Reading the interface between a nanobody and an anti-sigma factor antagonist

Target, an anti-sigma factor antagonist from Streptosporangiaceae: MDPSSCTHPLWMVCRVTGEVDIATAHALREHLLTALDQPGHRILLDLSAVTFMDASGLDVLVFVKRMAVRRGGALRLLAPPAAICRLLTASGLLGHFAMSHELEAPEQTELILPAT

Starting binder, a nanobody (VHH): QVQLVESGGGLVQSGDSLRLSCTASGRTSSIYFMGWYRQAPGKRRELVADINHSGWTDYADSVKGRFTISRDNTKDTVYLQMNSLKPEDTAVYYCNAEGLPSLTDYWGKGTQVTVSS

Predicted starting complex, target first:
């Protein structure tokens, strides 16, 4: 008899607003690493309010996904704007990230990046 | 393509230190991560430590506090300082780089580290 009580893995939903560039990437990285400390190590990253992302932002996404996977979790992108999808495609990374396009997931944390 | 050349392996006693180095050449500007994996006989290759081009590091739990990875950005070289070595650290240590596009893996030939009691 298996005395199991399965709970569904809970995603830490993190919403990011603003520009991700070399001046803000470290703040995003630290925020997401803190979010990974939750049980399950699963992040749903809401990118719907990101207004700019360059290679610094890709570095964060790649790094955080690597950290999540090593801990047995995952990183999933929610509603990335078309510009981010184009950046991922141009970098050969589009298939590297799992994505959802539901725009109404409730966030559990929010990071508002300063304008630069 | 990226080529990786390792150095620094050897035979040491428990408690000793070693420093491994790995220099990348070729299309090094596309490298996101450089680091070290190790493989002991009969075991799977496992991550030891890596560092990305922004200096962000990750370590296997078994080496935290004893090993330190660092990068010389001007020479496309990474170092692994291995302190307080234990017999269970005995393995072939492989330099690894991951770069764009598609996070393609590149591997060195490996260097043997042997830690005797």
């Amino acid at each position: 008899m298996d005395p199991s009580s399965c709970t569904h893995p809970l995603w830490m939903v993190c919403r990011v607003t603003g520009e991700v560039d070399i001046a803000t990437a470290h703040a995003l990285r630290e925020h997401l690493l803190t979010a990974l400390d939750q049980p399950g190590h699963r992040i749903l990253l809401d990118l719907s309010a990101v207004t700019f992302m360059d290679a610094s932002g890709l570095d964060v996404l790649v790094f955080v996904k690597r950290m999540a996977v090593r801990r047995g979790g995952a990183l999933r992108l929610l509603a990335p704007p078309a510009a981010i999808c184009r950046l991922l495609t141009a970098s050969g990374l589009l298939g590297h990230f799992a994505m959802s396009h539901e725009l109404e997931a409730p966030e559990q944390t929010e990071l508002i990046l300063p304008a630069t | 393509q990226v080529q990786l050349v390792e150095s620094g392996g050897g035979l040491v006693q428990s408690g000793d230190s070693l420093r491994l180095s790995c220099t990348a050449s070729g299309r090094t500007s596309s490298i996101y991560f450089m680091g070290w994996y190790r493989q002991a006989p009969g075991k799977r290759r496992e991550l030891v430590a890596d560092i990305n081009h922004s200096g962000w590091t990750d370590y296997a739990d078994s080496v935290k506090g004893r090993f330190t990875i660092s990068r010389d950005n001007t020479k496309d070289t990474v170092y692994l300082q291995m302190n307080s070595l234990k017999p269970e650290d005995t393995a072939v240590y492989y330099c690894n780089a991951e770069g764009l596009p598609s996070l393609t893996d590149y591997w060195g030939k490996g260097t043997q580290v042997t830690v005797s009691s």

The site is mostly helical. It offers the target's charged Arg29, Asp59, Arg66 and Arg70, its nonpolar Val60, Val62, Phe63, Met67 and Leu93, and its Ser91, Gly92 and His96. All structures and binding effects here are computed predictions, with no experimental measurements behind them.

Residues are numbered sequentially along each chain, not by an antibody scheme. Mutations are always in the binder, and each variant is compared with the parent sequence, meaning the best design so far.

1. Q: Thr57, in CDR2, only grazes the target's Phe63. Does Thr57Arg compromise recognition of the target? A: Yes, predicted recognition is compromised. The variant has no reliable pose. An added positive charge may be unwelcome near an arginine-rich surface, though no contact confirms this.

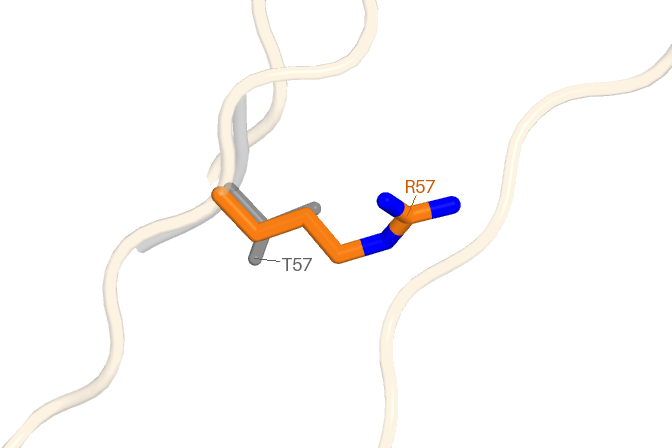
Thr57Arg, with the old side chain gray and the new one orange; target residues, blue in these close-ups, are too distant to appear here. Each close-up shows one of several predicted models, with close polar atoms joined by dashes; some don't hold up in repeat predictions, and the text doesn't count them.

2. Q: Trp56, in CDR2, hydrogen-bonds to the target's His26 and rests against it and Arg29, Asp59, Val60 and Phe63. Ser102, in CDR3, brushes the target's Gly92. What does Trp56Lys/Ser102Thr do to the strength of the complex? A: It is predicted to weaken it greatly. No dependable pose emerges. Losing the broad indole ring is the likelier cause, but the two mutations are not separated.

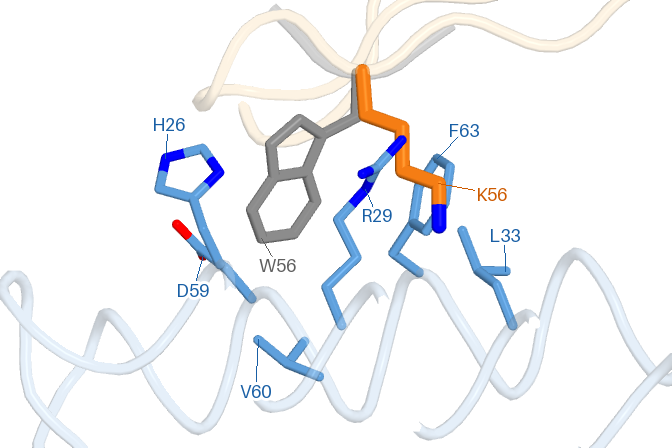
Trp56Lys, laid onto the parent's pose, with target His26, Arg29, Asp59, Val60 and Phe63.

3. Q: Ser102 has just that faint contact with the target's Gly92. Does Ser102Arg improve or worsen binding? A: Neither; it looks neutral in the prediction, and the parent stays. Arg102 only skims the target's Gly92 and His96, suggesting room for a long side chain but little for it to grip.

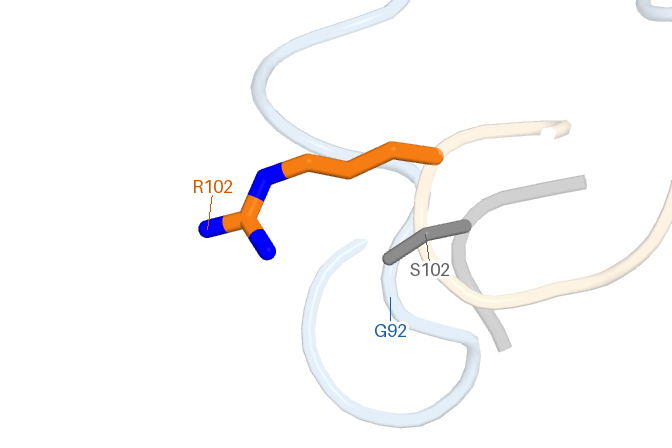
Ser102Arg beside target Gly92.

4. Q: Phe33, in CDR1, lies against the target's Val62, Phe63 and Arg66. Is the Phe33Tyr variant expected to keep, gain or lose binding? A: It is likely to gain binding, and becomes the parent sequence. Tyr33 packs against Arg66 alone, so the contacts do not explain the gain. A more polar ring may suit that charged neighbour.

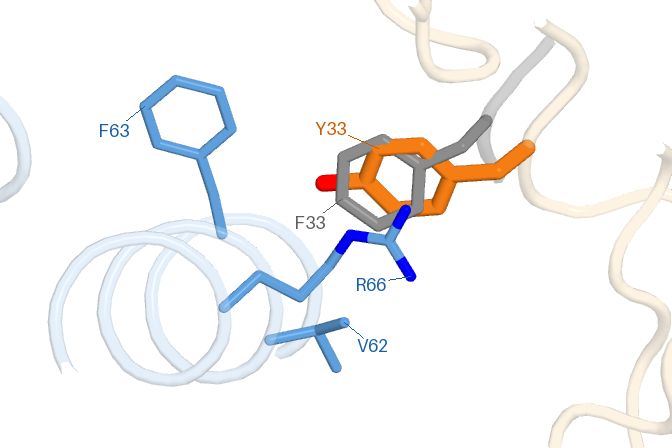
Phe33Tyr with target Val62, Phe63 and Arg66.

5. Q: Tyr32 in CDR1 and Ser54 in CDR2 both hydrogen-bond to the target's Asp59, and Tyr32 also leans on its Val62. Which binds more tightly, Tyr32Phe/Ser54Asn or the parent sequence? A: The variant is predicted to, and both mutations carry forward. Phe32 gives up the hydrogen bond and packs against Asp59 and Val62, while Asn54 keeps a bond to Asp59. The ring's hydroxyl seems dispensable, but neither mutation can be credited alone.

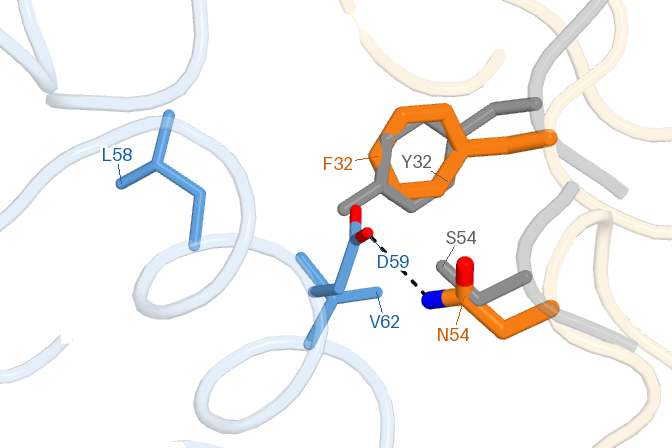
Tyr32Phe/Ser54Asn with target Leu58, Asp59 and Val62.

6. Q: His53, in CDR2, hydrogen-bonds to and packs against the target's Asp59. Leu103, in CDR3, sits against the target's Leu93 and His96. Does His53Tyr/Leu103Thr compromise recognition? A: Yes, predicted recognition suffers severely. Neither new residue holds a steady contact, and the pose shifts. Binder Phe32 leaves target Val62, binder Leu100 leaves target Leu93, and the backbone bond from binder Ser102 to target His96 disappears. Disturbing two separate footholds probably unsettles the whole interface.

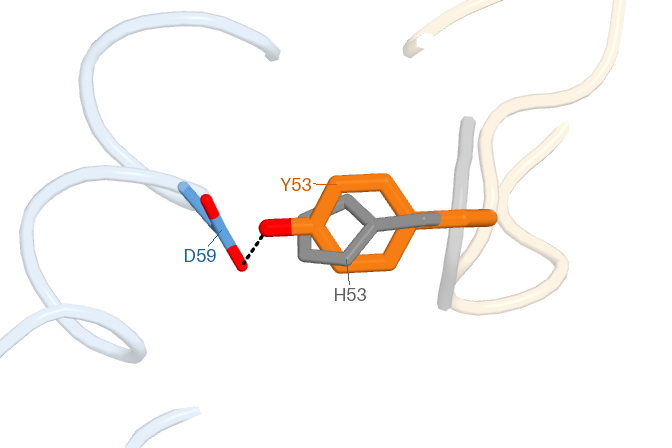
His53Tyr with target Asp59.

7. Q: Asn54 hydrogen-bonds to the target's Asp59. What does Asn54Asp do to the strength of the complex? A: It weakens the modelled complex. Asp54 still touches Asp59, but now two negative charges sit close together. Since the side chains are similar in size, trading a hydrogen-bond donor for repulsion is the likely cause.

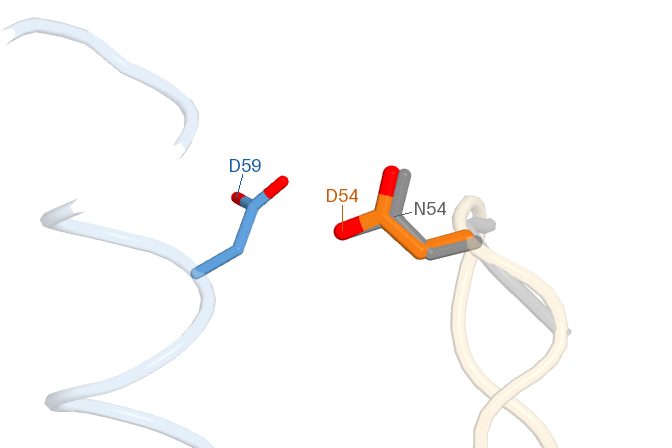
Asn54Asp with target Asp59.

8. Q: Asp50, in CDR2, forms salt bridges with the target's Arg66 and Arg70, and Leu103 contacts its Leu93 and His96. Does Asp50Thr/Leu103Thr improve or worsen binding? A: It worsens predicted binding. Thr50 scarcely reaches Arg66, and Thr103 has no lasting contact. Binder Leu100 and Ser102 again lose their holds on target Leu93 and His96, which points to the shared Leu103Thr for that local damage. Binder Tyr37 gains a hydrogen bond to Arg66 and binder Asn54 packs against target Asp59, apparently without making up for the losses.

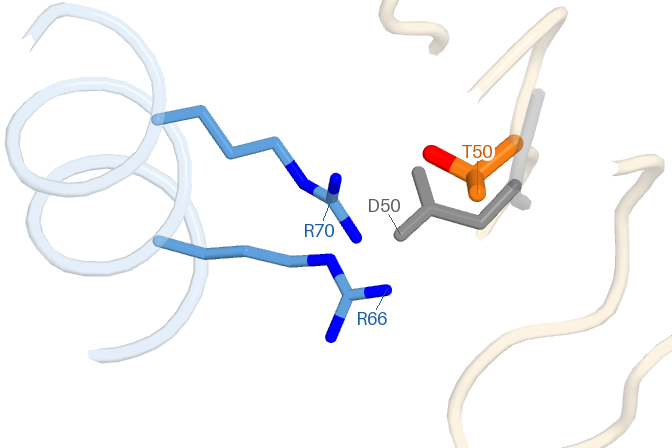
Asp50Thr with target Arg66 and Arg70.

9. Q: The parent's Asn54 bonds to the target's Asp59. Is the Asn54His variant expected to keep, gain or lose binding? A: It is likely to keep it, and the parent stays. His54 both hydrogen-bonds to Asp59 and packs against it. Binder Trp56 gains packing with target His26, while binder His53 loses packing with Asp59. Either donor seems to serve at position 54.

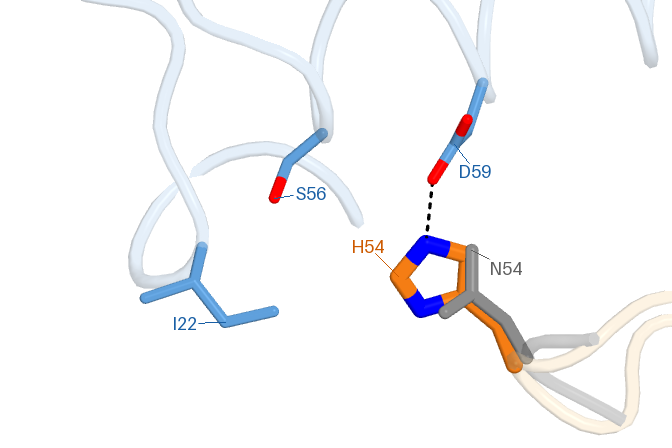
Asn54His with target Ile22, Ser56 and Asp59.

10. Q: Trp56 covers the target's Arg29, Asp59, Val60 and Phe63. Which binds more tightly, Trp56Asp or the parent sequence? A: The parent does, by a wide predicted margin. The variant cannot be placed with confidence. This single mutation isolates the value of Trp56: aspartate probably cannot cover the nonpolar patch, and it would bring a like charge near Asp59.

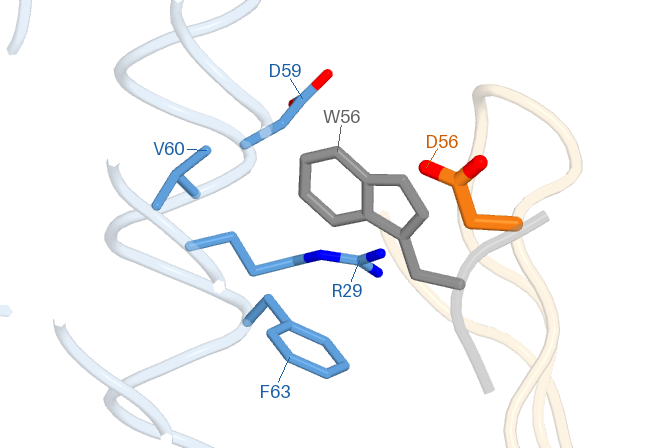
Trp56Asp with target Arg29, Asp59, Val60 and Phe63.

11. Q: Gly99, in CDR3, makes no steady contact with the target. Does Gly99Val compromise recognition? A: No, predicted recognition improves, and Val99 joins the parent sequence. It makes no steady contact either, but binder Ser102 gains two hydrogen bonds: backbone to backbone with target Ser91, and side chain to the backbone of target Gly92. Replacing flexible glycine with branched valine may hold the loop in a better shape.

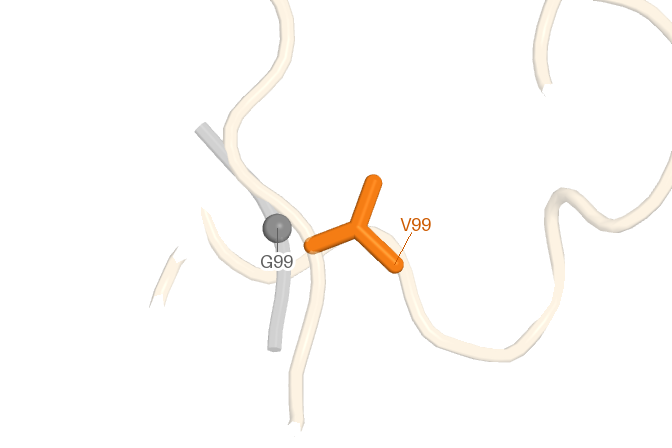
Gly99Val, with no target residue close enough to be drawn.

12. Q: Tyr33 rests against the target's Arg66, and Asp50 pairs with that arginine and Arg70. What does Tyr33Val/Asp50Asn do to the strength of the complex? A: It sharply weakens the predicted complex, leaving no trustworthy pose. Arg66 would lose an aromatic neighbour and a countercharge together, a plausible cause, though each mutation's share is unknown.

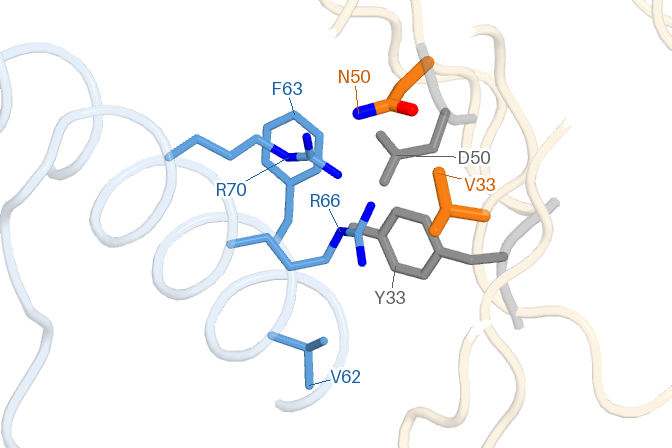
Tyr33Val/Asp50Asn with target Val62, Phe63, Arg66 and Arg70.

13. Q: Asp50 bridges the target's Arg66 and Arg70. Does Asp50Tyr improve or worsen binding? A: It worsens predicted binding greatly. Tyr50 packs against the target's Phe63 and Arg66, but both salt bridges are gone. Packing seems a poor substitute for charge here. The milder loss in the variant carrying Thr50 suggests that the ring's bulk adds to the cost.

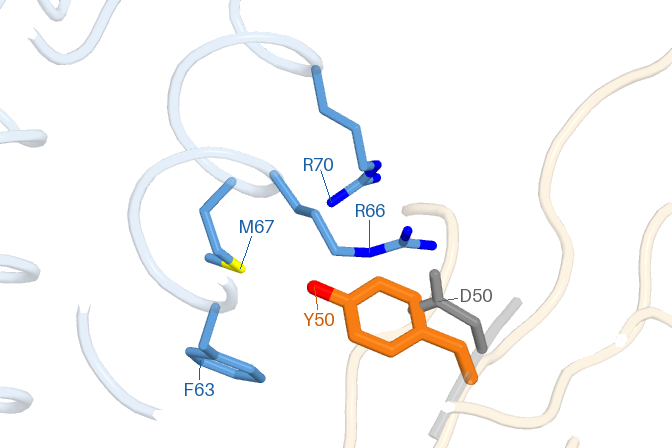
Asp50Tyr with target Phe63, Arg66, Met67 and Arg70.

14. Q: Ser102 now bonds to the target's Ser91 and His96 through its backbone, and to target Gly92 through its hydroxyl. Is the Ser102Ala variant expected to keep, gain or lose binding? A: It is likely to keep it, so Ser102 stays. Ala102 retains both backbone bonds and packs against Gly92. Together with the neutral Ser102Arg, this suggests that the main chain matters more here than the side chain.

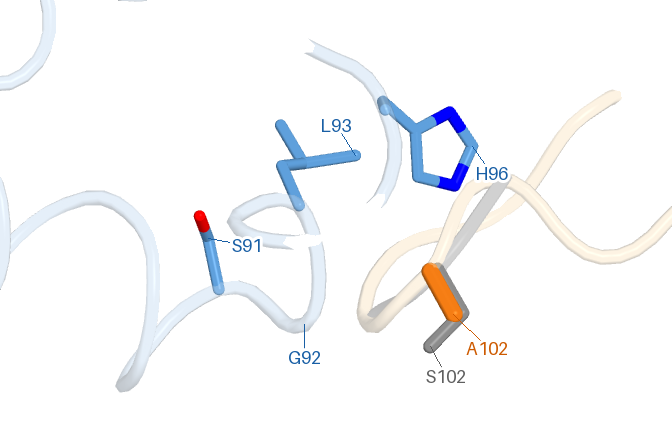
Ser102Ala with target Ser91, Gly92, Leu93 and His96.

15. Q: Asn52, in CDR2, has no consistent target contact, while Trp56 spans the target's Arg29, Asp59, Val60 and Phe63. Which binds more tightly, Asn52His/Trp56Leu or the parent sequence? A: The parent is predicted to bind far more tightly. The variant finds no convincing pose. Leucine is nonpolar but may be too small to replace the flat indole, although His52 could also contribute.

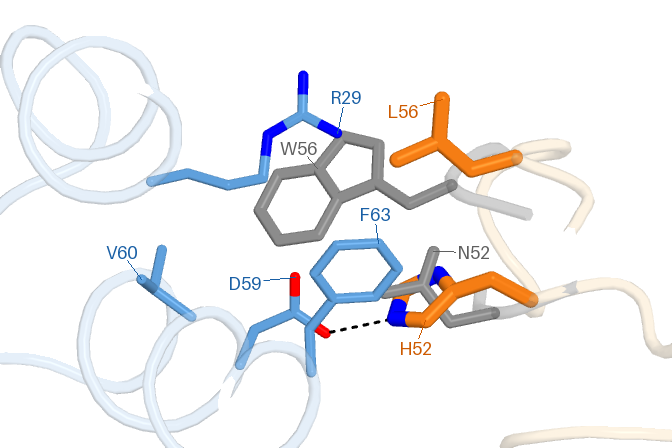
Asn52His/Trp56Leu with target Arg29, Asp59, Val60 and Phe63.

16. Q: Asp58, in CDR2, touches the target's Met67 and forms a salt bridge with its Arg70. Does Asp58Pro compromise recognition? A: Yes, predicted recognition is badly compromised, and the pose becomes uncertain. Proline removes the charge and may also distort the strand following Trp56, so the loss cannot be pinned on the salt bridge alone.

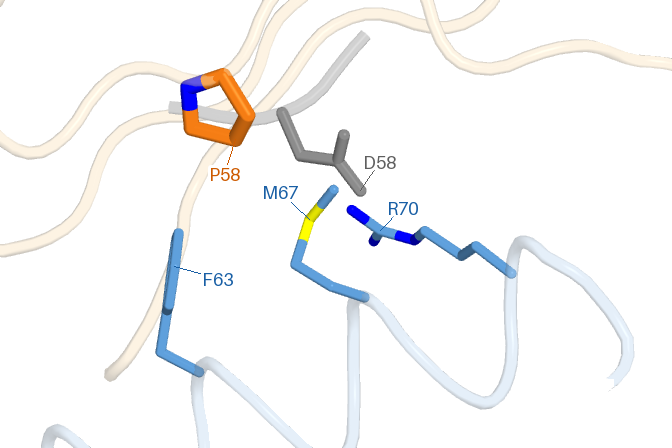
Asp58Pro with target Phe63, Met67 and Arg70.

The best design overall carries Tyr32Phe/Phe33Tyr/Ser54Asn/Gly99Val. It is predicted to bind far better than the starting nanobody, and its interface is modelled with confidence.

Final binder: QVQLVESGGGLVQSGDSLRLSCTASGRTSSIFYMGWYRQAPGKRRELVADINHNGWTDYADSVKGRFTISRDNTKDTVYLQMNSLKPEDTAVYYCNAEVLPSLTDYWGKGTQVTVSS

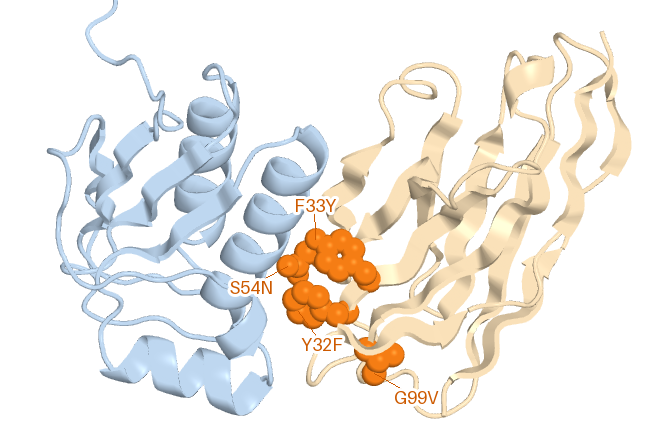
The whole final complex, with the target pale blue, the binder pale orange and the side chains that differ from the start as orange spheres.

What does this target want from a binder? The predictions favor tryptophan at binder position 56, spread over the target's Arg29, Asp59, Val60 and Phe63. They favor acidic side chains facing the target's Arg66 and Arg70, supplied by binder Asp50, Asp58 and the untested Glu98, with Tyr33 against Arg66. Around the target's Asp59, they favor hydrogen-bond donors, His53 and either asparagine or histidine at 54, with Phe32 packing alongside and onto target Val62.

In CDR3, the favored arrangement puts Leu100 and Leu103 against the target's Leu93, uses valine at 99, probably to shape the loop, and lets the backbone of position 102 bond to the target's Ser91 and His96. The predictions argue against negative charge at 54, smaller replacements for Trp56, loss of the acid at 50, arginine at 57 and proline at 58. Threonine at 103 also looks unfavorable, though it appears only alongside other mutations.